The target is stage V sporulation protein S, a bacterial protein, and the binder is a 124-residue nanobody (VHH).

Target sequence: MDLIKVSATSRTSAVAGAIAGIFRERQSVNVQAIGASAVNQAVKALALARNYLAEDGYDVVGIPEFVDVEIDGNIRTAIRITVVQR

Starting nanobody: QVQLQESGGGLVQAGGSLRLSCAASGRTFSLTAMGWFRQAPGKEREFVAAVNFLTNNTYYADSVKGRFTISRDNAKNTVFLQMNSLKPEDTAVYYCAGLEDFDKGLLEENFDYWGKGTQVTVSS

Structure prediction before any mutation:
Amino acid sequence: MDLIKVSATSRTSAVAGAIAGIFRERQSVNVQAIGASAVNQAVKALALARNYLAEDGYDVVGIPEFVDVEIDGNIRTAIRITVVQR
Amino acid sequence: QVQLQESGGGLVQAGGSLRLSCAASGRTFSLTAMGWFRQAPGKEREFVAAVNFLTNNTYYADSVKGRFTISRDNAKNTVFLQMNSLKPEDTAVYYCAGLEDFDKGLLEENFDYWGKGTQVTVSS
């Protein structure tokens, strides 16, 4: 499953476009963020992507989970949002 | 705002076992992880084990994998370190540590709260 990594400086419109693009092709995508600011951008981007995908006839939802990730030998907790059609 | 108290240290012969306890009190709901570090005389403090409260995953230093087990009593805000097959090189002061923000990771400098330590001595 494709994974979009979101940072605190990611633009919501760019991330939303990526979400929508991948979802149109594969009908699923994961969005991942670490930390409060990145999670905020990820959720805002999903809200925009939901509007884009509704125009295509999709009704998508995001399912958030905590996951551990290793970055440069450091284990950190991320939020991973699975985007699927309901 | 979180206080940590270790117990269970002592003297044990090589090959023996000990179980350390760390009781957390105060604003314990703010903790996202708890763990153990140890410091042998003349050495820097090193990571031993941790449990991530958000994922329930556990992590161990390579030197203790297979011998030590970290566990948690959710009802009592207590974390345990079961130490089996103890070796003289496990001799150290063991510190309980608490982490409010696992986003920052398990590095020593990210832990917000520390106990006063409990001595573990393993004789040959």

The site on the target comprises strand residues A33, F66 to D68 and N74 to I79, loop residues I34 and G35, and helix residues A36 and V39. Numbering runs sequentially along each chain and follows no antibody scheme.

All structures and binding outcomes here are computed, and none has been checked by experiment. Each trial mutates the template, the best design so far, and is compared with it. The first template is the starting nanobody, which cannot be placed reliably on the target.

## Trial 1: L54Y/T55D/L106F

L54Y and T55D put an aromatic ring and a negative charge into CDR2, while L106F adds a ring to CDR3. None of the original residues has assignable contacts. The combination is predicted to impair binding. The position of the nanobody remains uncertain, so contacts cannot explain the decline.

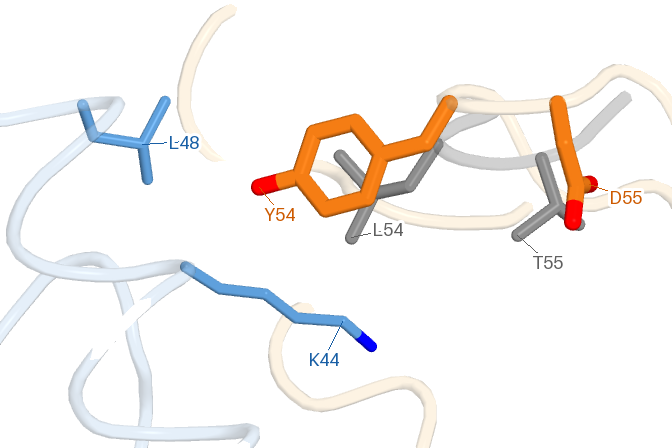
T55D and L54Y near target K44 and L48, with the old binder laid onto the new pose, old side chains in gray, new ones in orange and target residues in blue. Dashes in these pictures mark polar contacts in a single prediction; a bond that most other predictions lack is treated as absent in the text.

## Trial 2: L54F/G105P

L54F makes a CDR2 leucine aromatic, and G105P replaces a flexible CDR3 glycine with proline. Neither starting residue has a known partner. The variant is predicted to bind worse. Proline restricts the backbone, but without a dependable model the loss cannot be traced to either mutation.

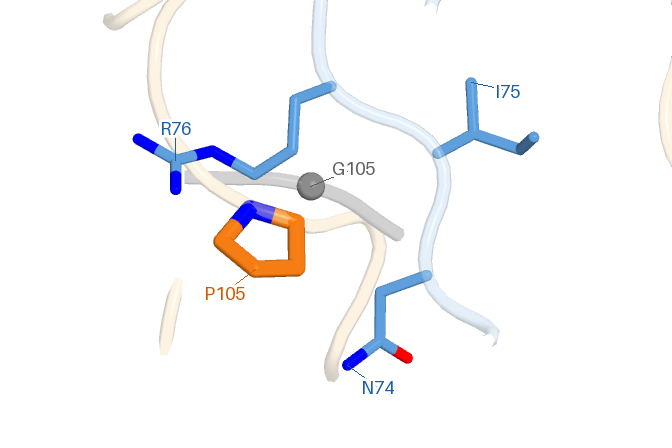
G105P with target N74, I75 and R76.

## Trial 3: T55V

T55V exchanges the hydroxyl of a CDR2 threonine, whose contacts are undefined, for a methyl group. This is predicted to be deleterious. The complex is still unresolved, but because the two side chains are similar in shape, the hydroxyl may be what matters.

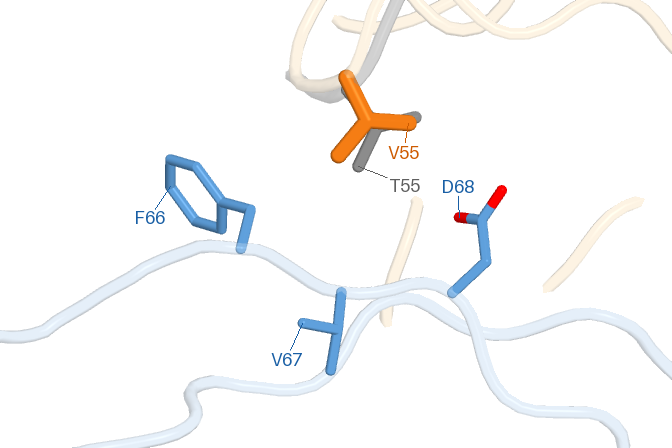
T55V with target F66, V67 and D68.

## Trial 4: N52M/L106Y/L107M

N52M removes a polar amide from CDR2, and L106Y/L107M replaces two adjacent CDR3 leucines. No contacts can be assigned to the three old residues. Together the mutations are predicted to diminish binding. No credible binding mode emerges to show why.

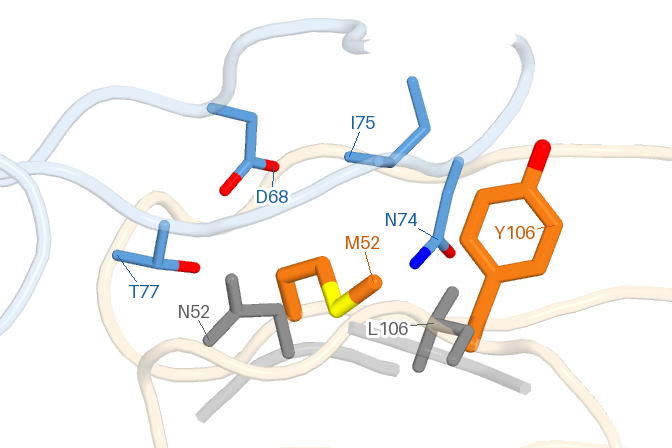
L106Y and N52M with target D68, N74, I75 and T77.

## Trial 5: N52D/Y59Q/L106F

In CDR2, N52D adds a charge and Y59Q removes a ring, while L106F enlarges a CDR3 side chain. The partners of the original residues are unknown. This design is predicted to bind worse than the template. Its placement is also unreliable, leaving the cause open.

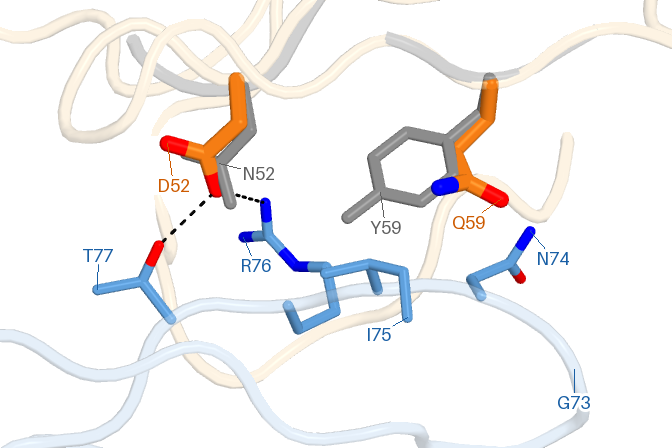
Y59Q and N52D with target G73 to T77, the old binder laid onto the new pose.

## Trial 6: D103E/G105R

D103E lengthens an acidic CDR3 side chain, and G105R introduces a long basic one nearby. Neither old residue has established contacts. The pair is predicted to impair binding. The modelled complex is too uncertain to support an explanation.

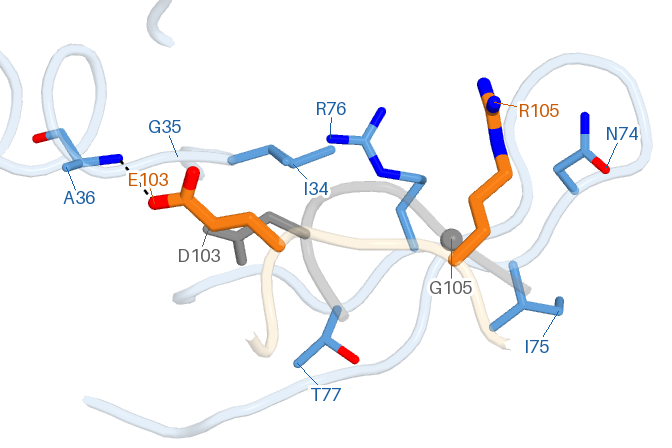
D103E and G105R with target I34 to A36 and N74 to T77.

## Trial 7: T55Y

T55Y replaces the small CDR2 threonine, still without defined contacts, with a large aromatic residue. The mutation is predicted to be deleterious, and the nanobody again finds no convincing position. Taken with T55V, this suggests that the position prefers a side chain that is both small and polar.

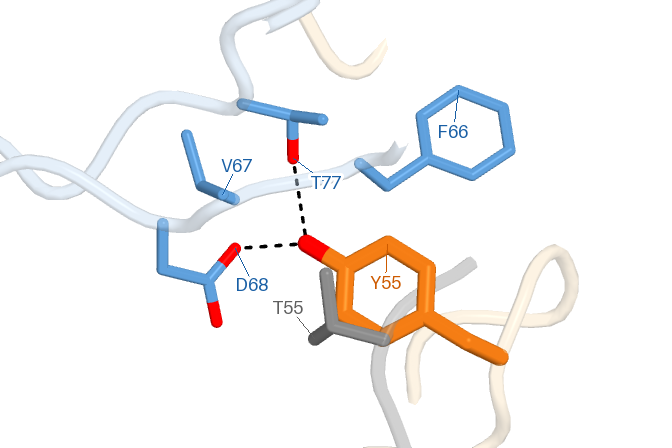
T55Y with target F66, V67, D68 and T77.

## Trial 8: F102W

F102W enlarges the ring system of a CDR3 phenylalanine that has no assignable partners. The mutation is predicted to improve binding, and the variant becomes the template.

The nanobody now adopts a defined position, with W102 packed against target G35, V39, F66, T77, A78 and I79. The broader indole probably covers this largely nonpolar patch, where a loop, a helix and two strands meet, more completely than a phenyl ring can.

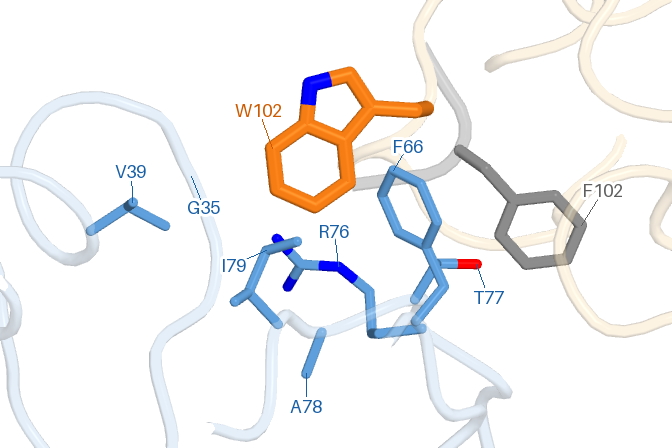
F102W with target G35, V39, F66 and R76 to I79.

## Trial 9: D103L/G105I/L106I

D103L/G105I/L106I places branched hydrophobic residues at three CDR3 positions. In the template, D103 lies against target G35 and hydrogen-bonds through the backbone to target R76. G105 grazes target I75 and R76, and L106 grazes target I75. The set is predicted to diminish binding.

L103 keeps the G35 contact but loses the hydrogen bond. I105 rests on target N74 and R76, and I106 remains marginal. Elsewhere, W102 loses target G35 and A78, and L107 loses target N74. The added bulk may shift the loop and partly unseat the tryptophan.

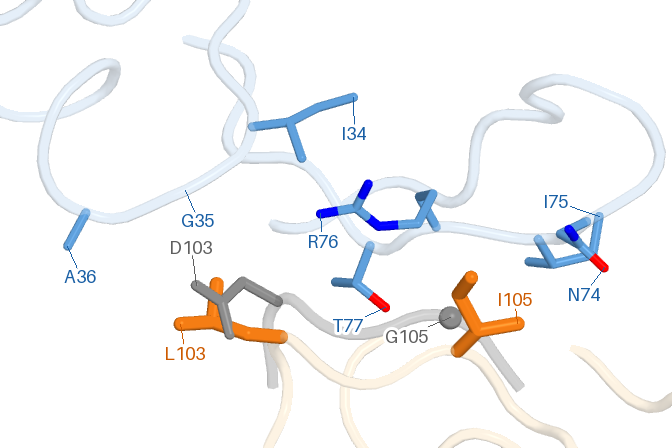
D103L and G105I with target I34 to A36 and N74 to T77.

## Trial 10: D103G

D103G removes the side chain of the CDR3 aspartate, which touches target G35 and makes a backbone hydrogen bond to target R76. The change is predicted to be neutral and is not carried forward. G103 gives up the packing but keeps the bond, suggesting that in this template the backbone matters more than the side chain.

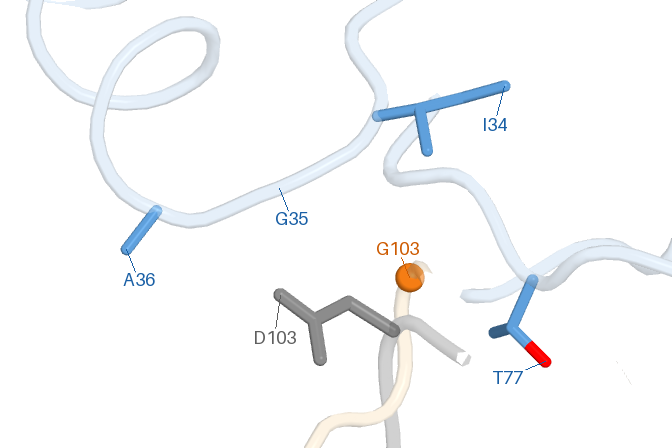
D103G with target I34, G35, A36 and T77.

## Trial 11: N52Y/L54F/G105K

N52Y/L54F/G105K adds two rings to CDR2 and a positive charge to CDR3. Beforehand, N52 hydrogen-bonds to target D68 and T77, L54 leans on target F66, and G105 only brushes target I75 and R76. The variant is predicted to bind far worse.

The nanobody can no longer be placed reliably. Tyrosine may crowd the space near target D68, and lysine may be repelled by target R76, but the trial does not separate these effects.

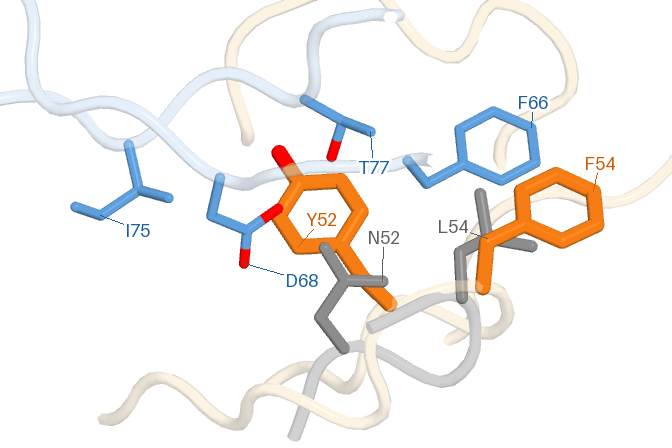
L54F and N52Y with target F66, D68, I75 and T77.

## Trial 12: T55V/Y59D

T55V/Y59D alters two CDR2 residues that both hydrogen-bond to target D68. T55 also lies along target F66, V67 and D68, while Y59 contacts target I75. The pair is predicted to be strongly deleterious.

The defined binding mode disappears. Both hydroxyls are gone and a new negative charge is introduced near target D68, which plausibly makes CDR2 a poor match for that carboxylate.

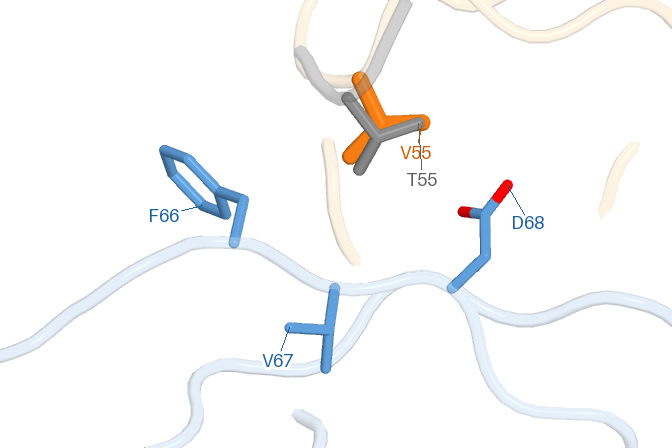
T55V with target F66, V67 and D68.

## Trial 13: W102E/D103I/L107V

W102E/D103I/L107V changes three CDR3 residues. W102 covers the target patch around V39, F66 and I79, D103 engages target G35 and R76, and L107 sits against target N74. These mutations are predicted to impair binding severely.

No trustworthy interface remains. A charged glutamate is poorly suited to the nonpolar patch and is the likeliest cause, given trial 8, although the other two mutations may contribute.

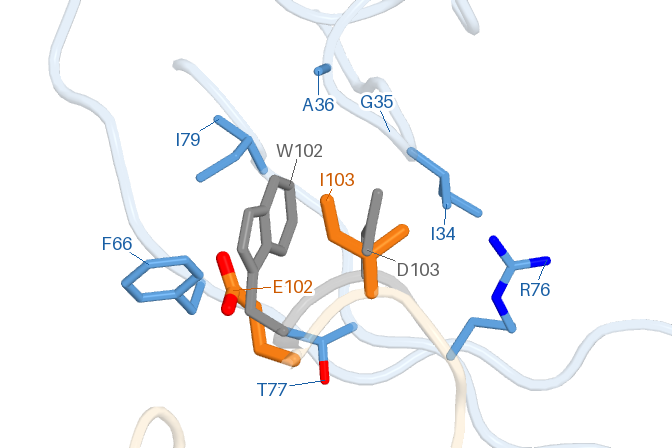
W102E and D103I with target I34 to A36, F66, R76, T77 and I79.

## Trial 14: G105E

G105E adds an acidic side chain to CDR3 where glycine makes only glancing contact with target I75 and R76. It is predicted to diminish binding.

E105 hydrogen-bonds to target N74 and packs against target N74 and R76. W102 gains target I34, but L107 loses target N74. The new contacts do not explain the decline, though replacing glycine may strain the loop.

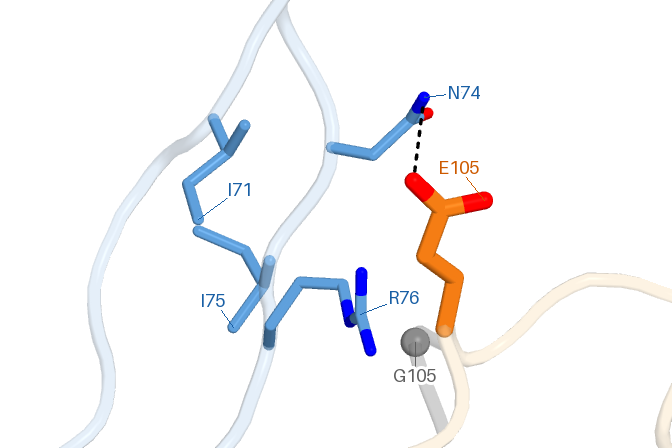
G105E with target I71, N74, I75 and R76.

## Trial 15: N52S/E108D

N52S/E108D shortens two side chains. N52 in CDR2 hydrogen-bonds to target D68 and T77, whereas E108 in CDR3 has no persistent contact. The pair is predicted to boost binding, and both mutations enter the template.

S52 only skims its former partners, but D108 hydrogen-bonds to target N74. L106 and L107 gain backbone hydrogen bonds to that same asparagine, and L107 also reaches target I75. CDR3 appears to settle closer to the target strand, although neither mutation can be credited alone.

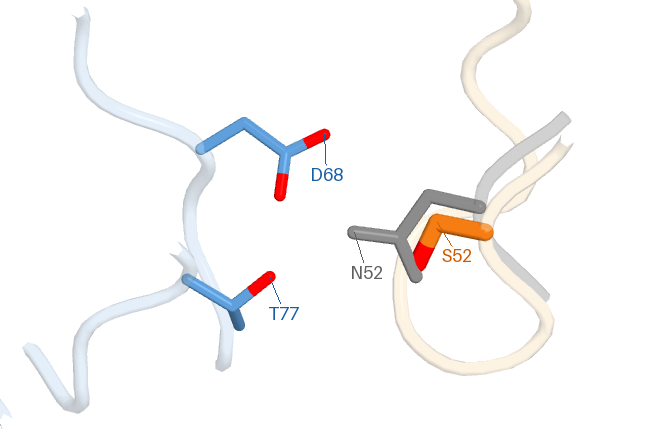
N52S with target D68 and T77.

## Trial 16: G105E

G105E is now made in the template carrying N52S/E108D, where the glycine lightly touches target N74, I75 and R76. Here the design is predicted to bind much worse.

E105 again hydrogen-bonds to target N74 and lies against target N74 and R76. However, L106 loses its backbone bond to target N74, along with its packing and its main-chain hydrogen bond with target I75. With these neighbors, glutamate seems to disrupt the pairing between CDR3 and the strand.

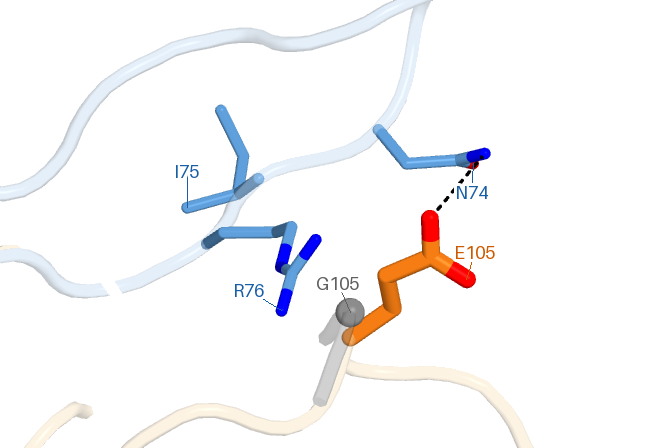
G105E with target N74, I75 and R76.

## Trial 17: L99K/G105E/L107I

L99K/G105E/L107I combines the glutamate with two other CDR3 mutations. L99 has no lasting target contact, and G105 skims target N74 to R76. L107 packs against target N74 and I75 and makes a backbone hydrogen bond to the former. The combination is predicted to be beneficial and becomes the template.

K99 makes no steady contact, E105 rests on target N74 and R76, and I107 only grazes target N74. L106 and D108 lose their hydrogen bonds to target N74, but D103 gains a salt bridge with target R76, and L106 keeps its main-chain bond with target I75. Since G105E alone is predicted to impair binding, L99K, L107I or both probably let the loop accommodate it differently.

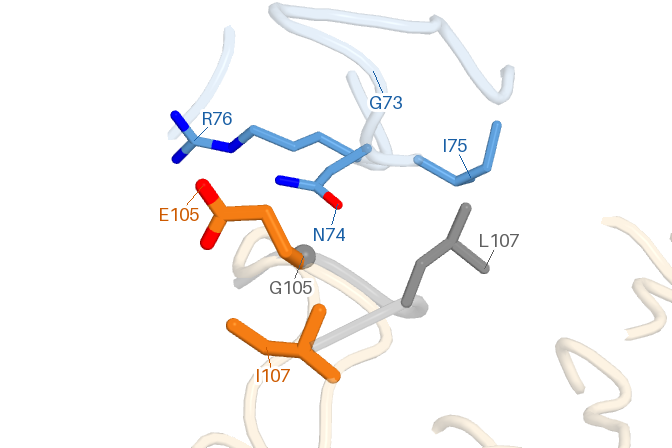
G105E and L107I with target G73 to R76.

## Trial 18: Y59F

Y59F removes the hydroxyl from a CDR2 tyrosine that hydrogen-bonds to target D68 and packs against target D68 and I75. The effect on binding is predicted to be negligible, and the template keeps Y59. F59 loses the bond but preserves both packing contacts. The hydroxyl may be dispensable because binder T55 and N57 also bond to target D68.

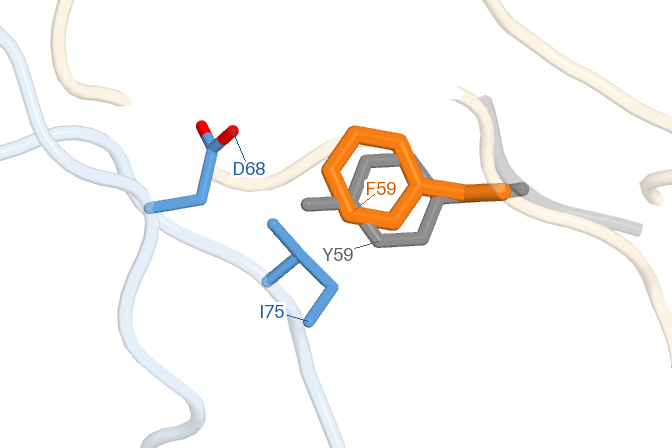
Y59F with target D68 and I75.

## The best design and what the target favors

The best design comes from trial 17 and carries N52S/L99K/F102W/G105E/L107I/E108D. It is predicted to bind far better than the starting nanobody, although confidence in its interface is only moderate.

Final sequence: QVQLQESGGGLVQAGGSLRLSCAASGRTFSLTAMGWFRQAPGKEREFVAAVSFLTNNTYYADSVKGRFTISRDNAKNTVFLQMNSLKPEDTAVYYCAGKEDWDKELIDENFDYWGKGTQVTVSS

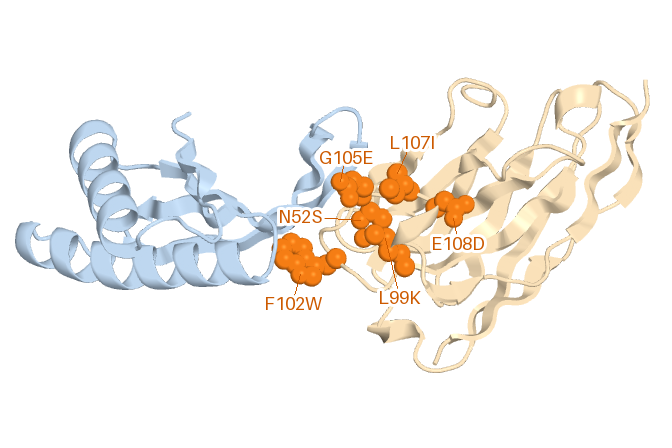
The whole final complex, with the target in pale blue, the binder in pale orange and side chains that differ from the start as orange spheres.

The predictions favor a large aromatic residue at binder position 102, where tryptophan covers target G35, V39, F66 and T77 to I79. In CDR2, they favor hydrogen-bond donors around target D68, supplied by T55, N57 and Y59. Binder L54 adds nonpolar contact with target F66. Position 59 accepts either tyrosine or phenylalanine against target I75, and a small serine is accommodated at 52.

The rest of CDR3 does best when its backbone can bond to the target strand, through D103 to target R76 and L106 to target I75. In the best design, D103 also forms a salt bridge with target R76, and E105 packs beside it.

The predictions argue against replacing T55 with valine or tyrosine, and against adding glutamate at 105 without accompanying changes in the loop. On the weaker evidence of combined mutations, they also disfavor a charge at 102, bulky residues at 52, an acid at 59, basic residues at 105 and hydrophobic replacements for D103.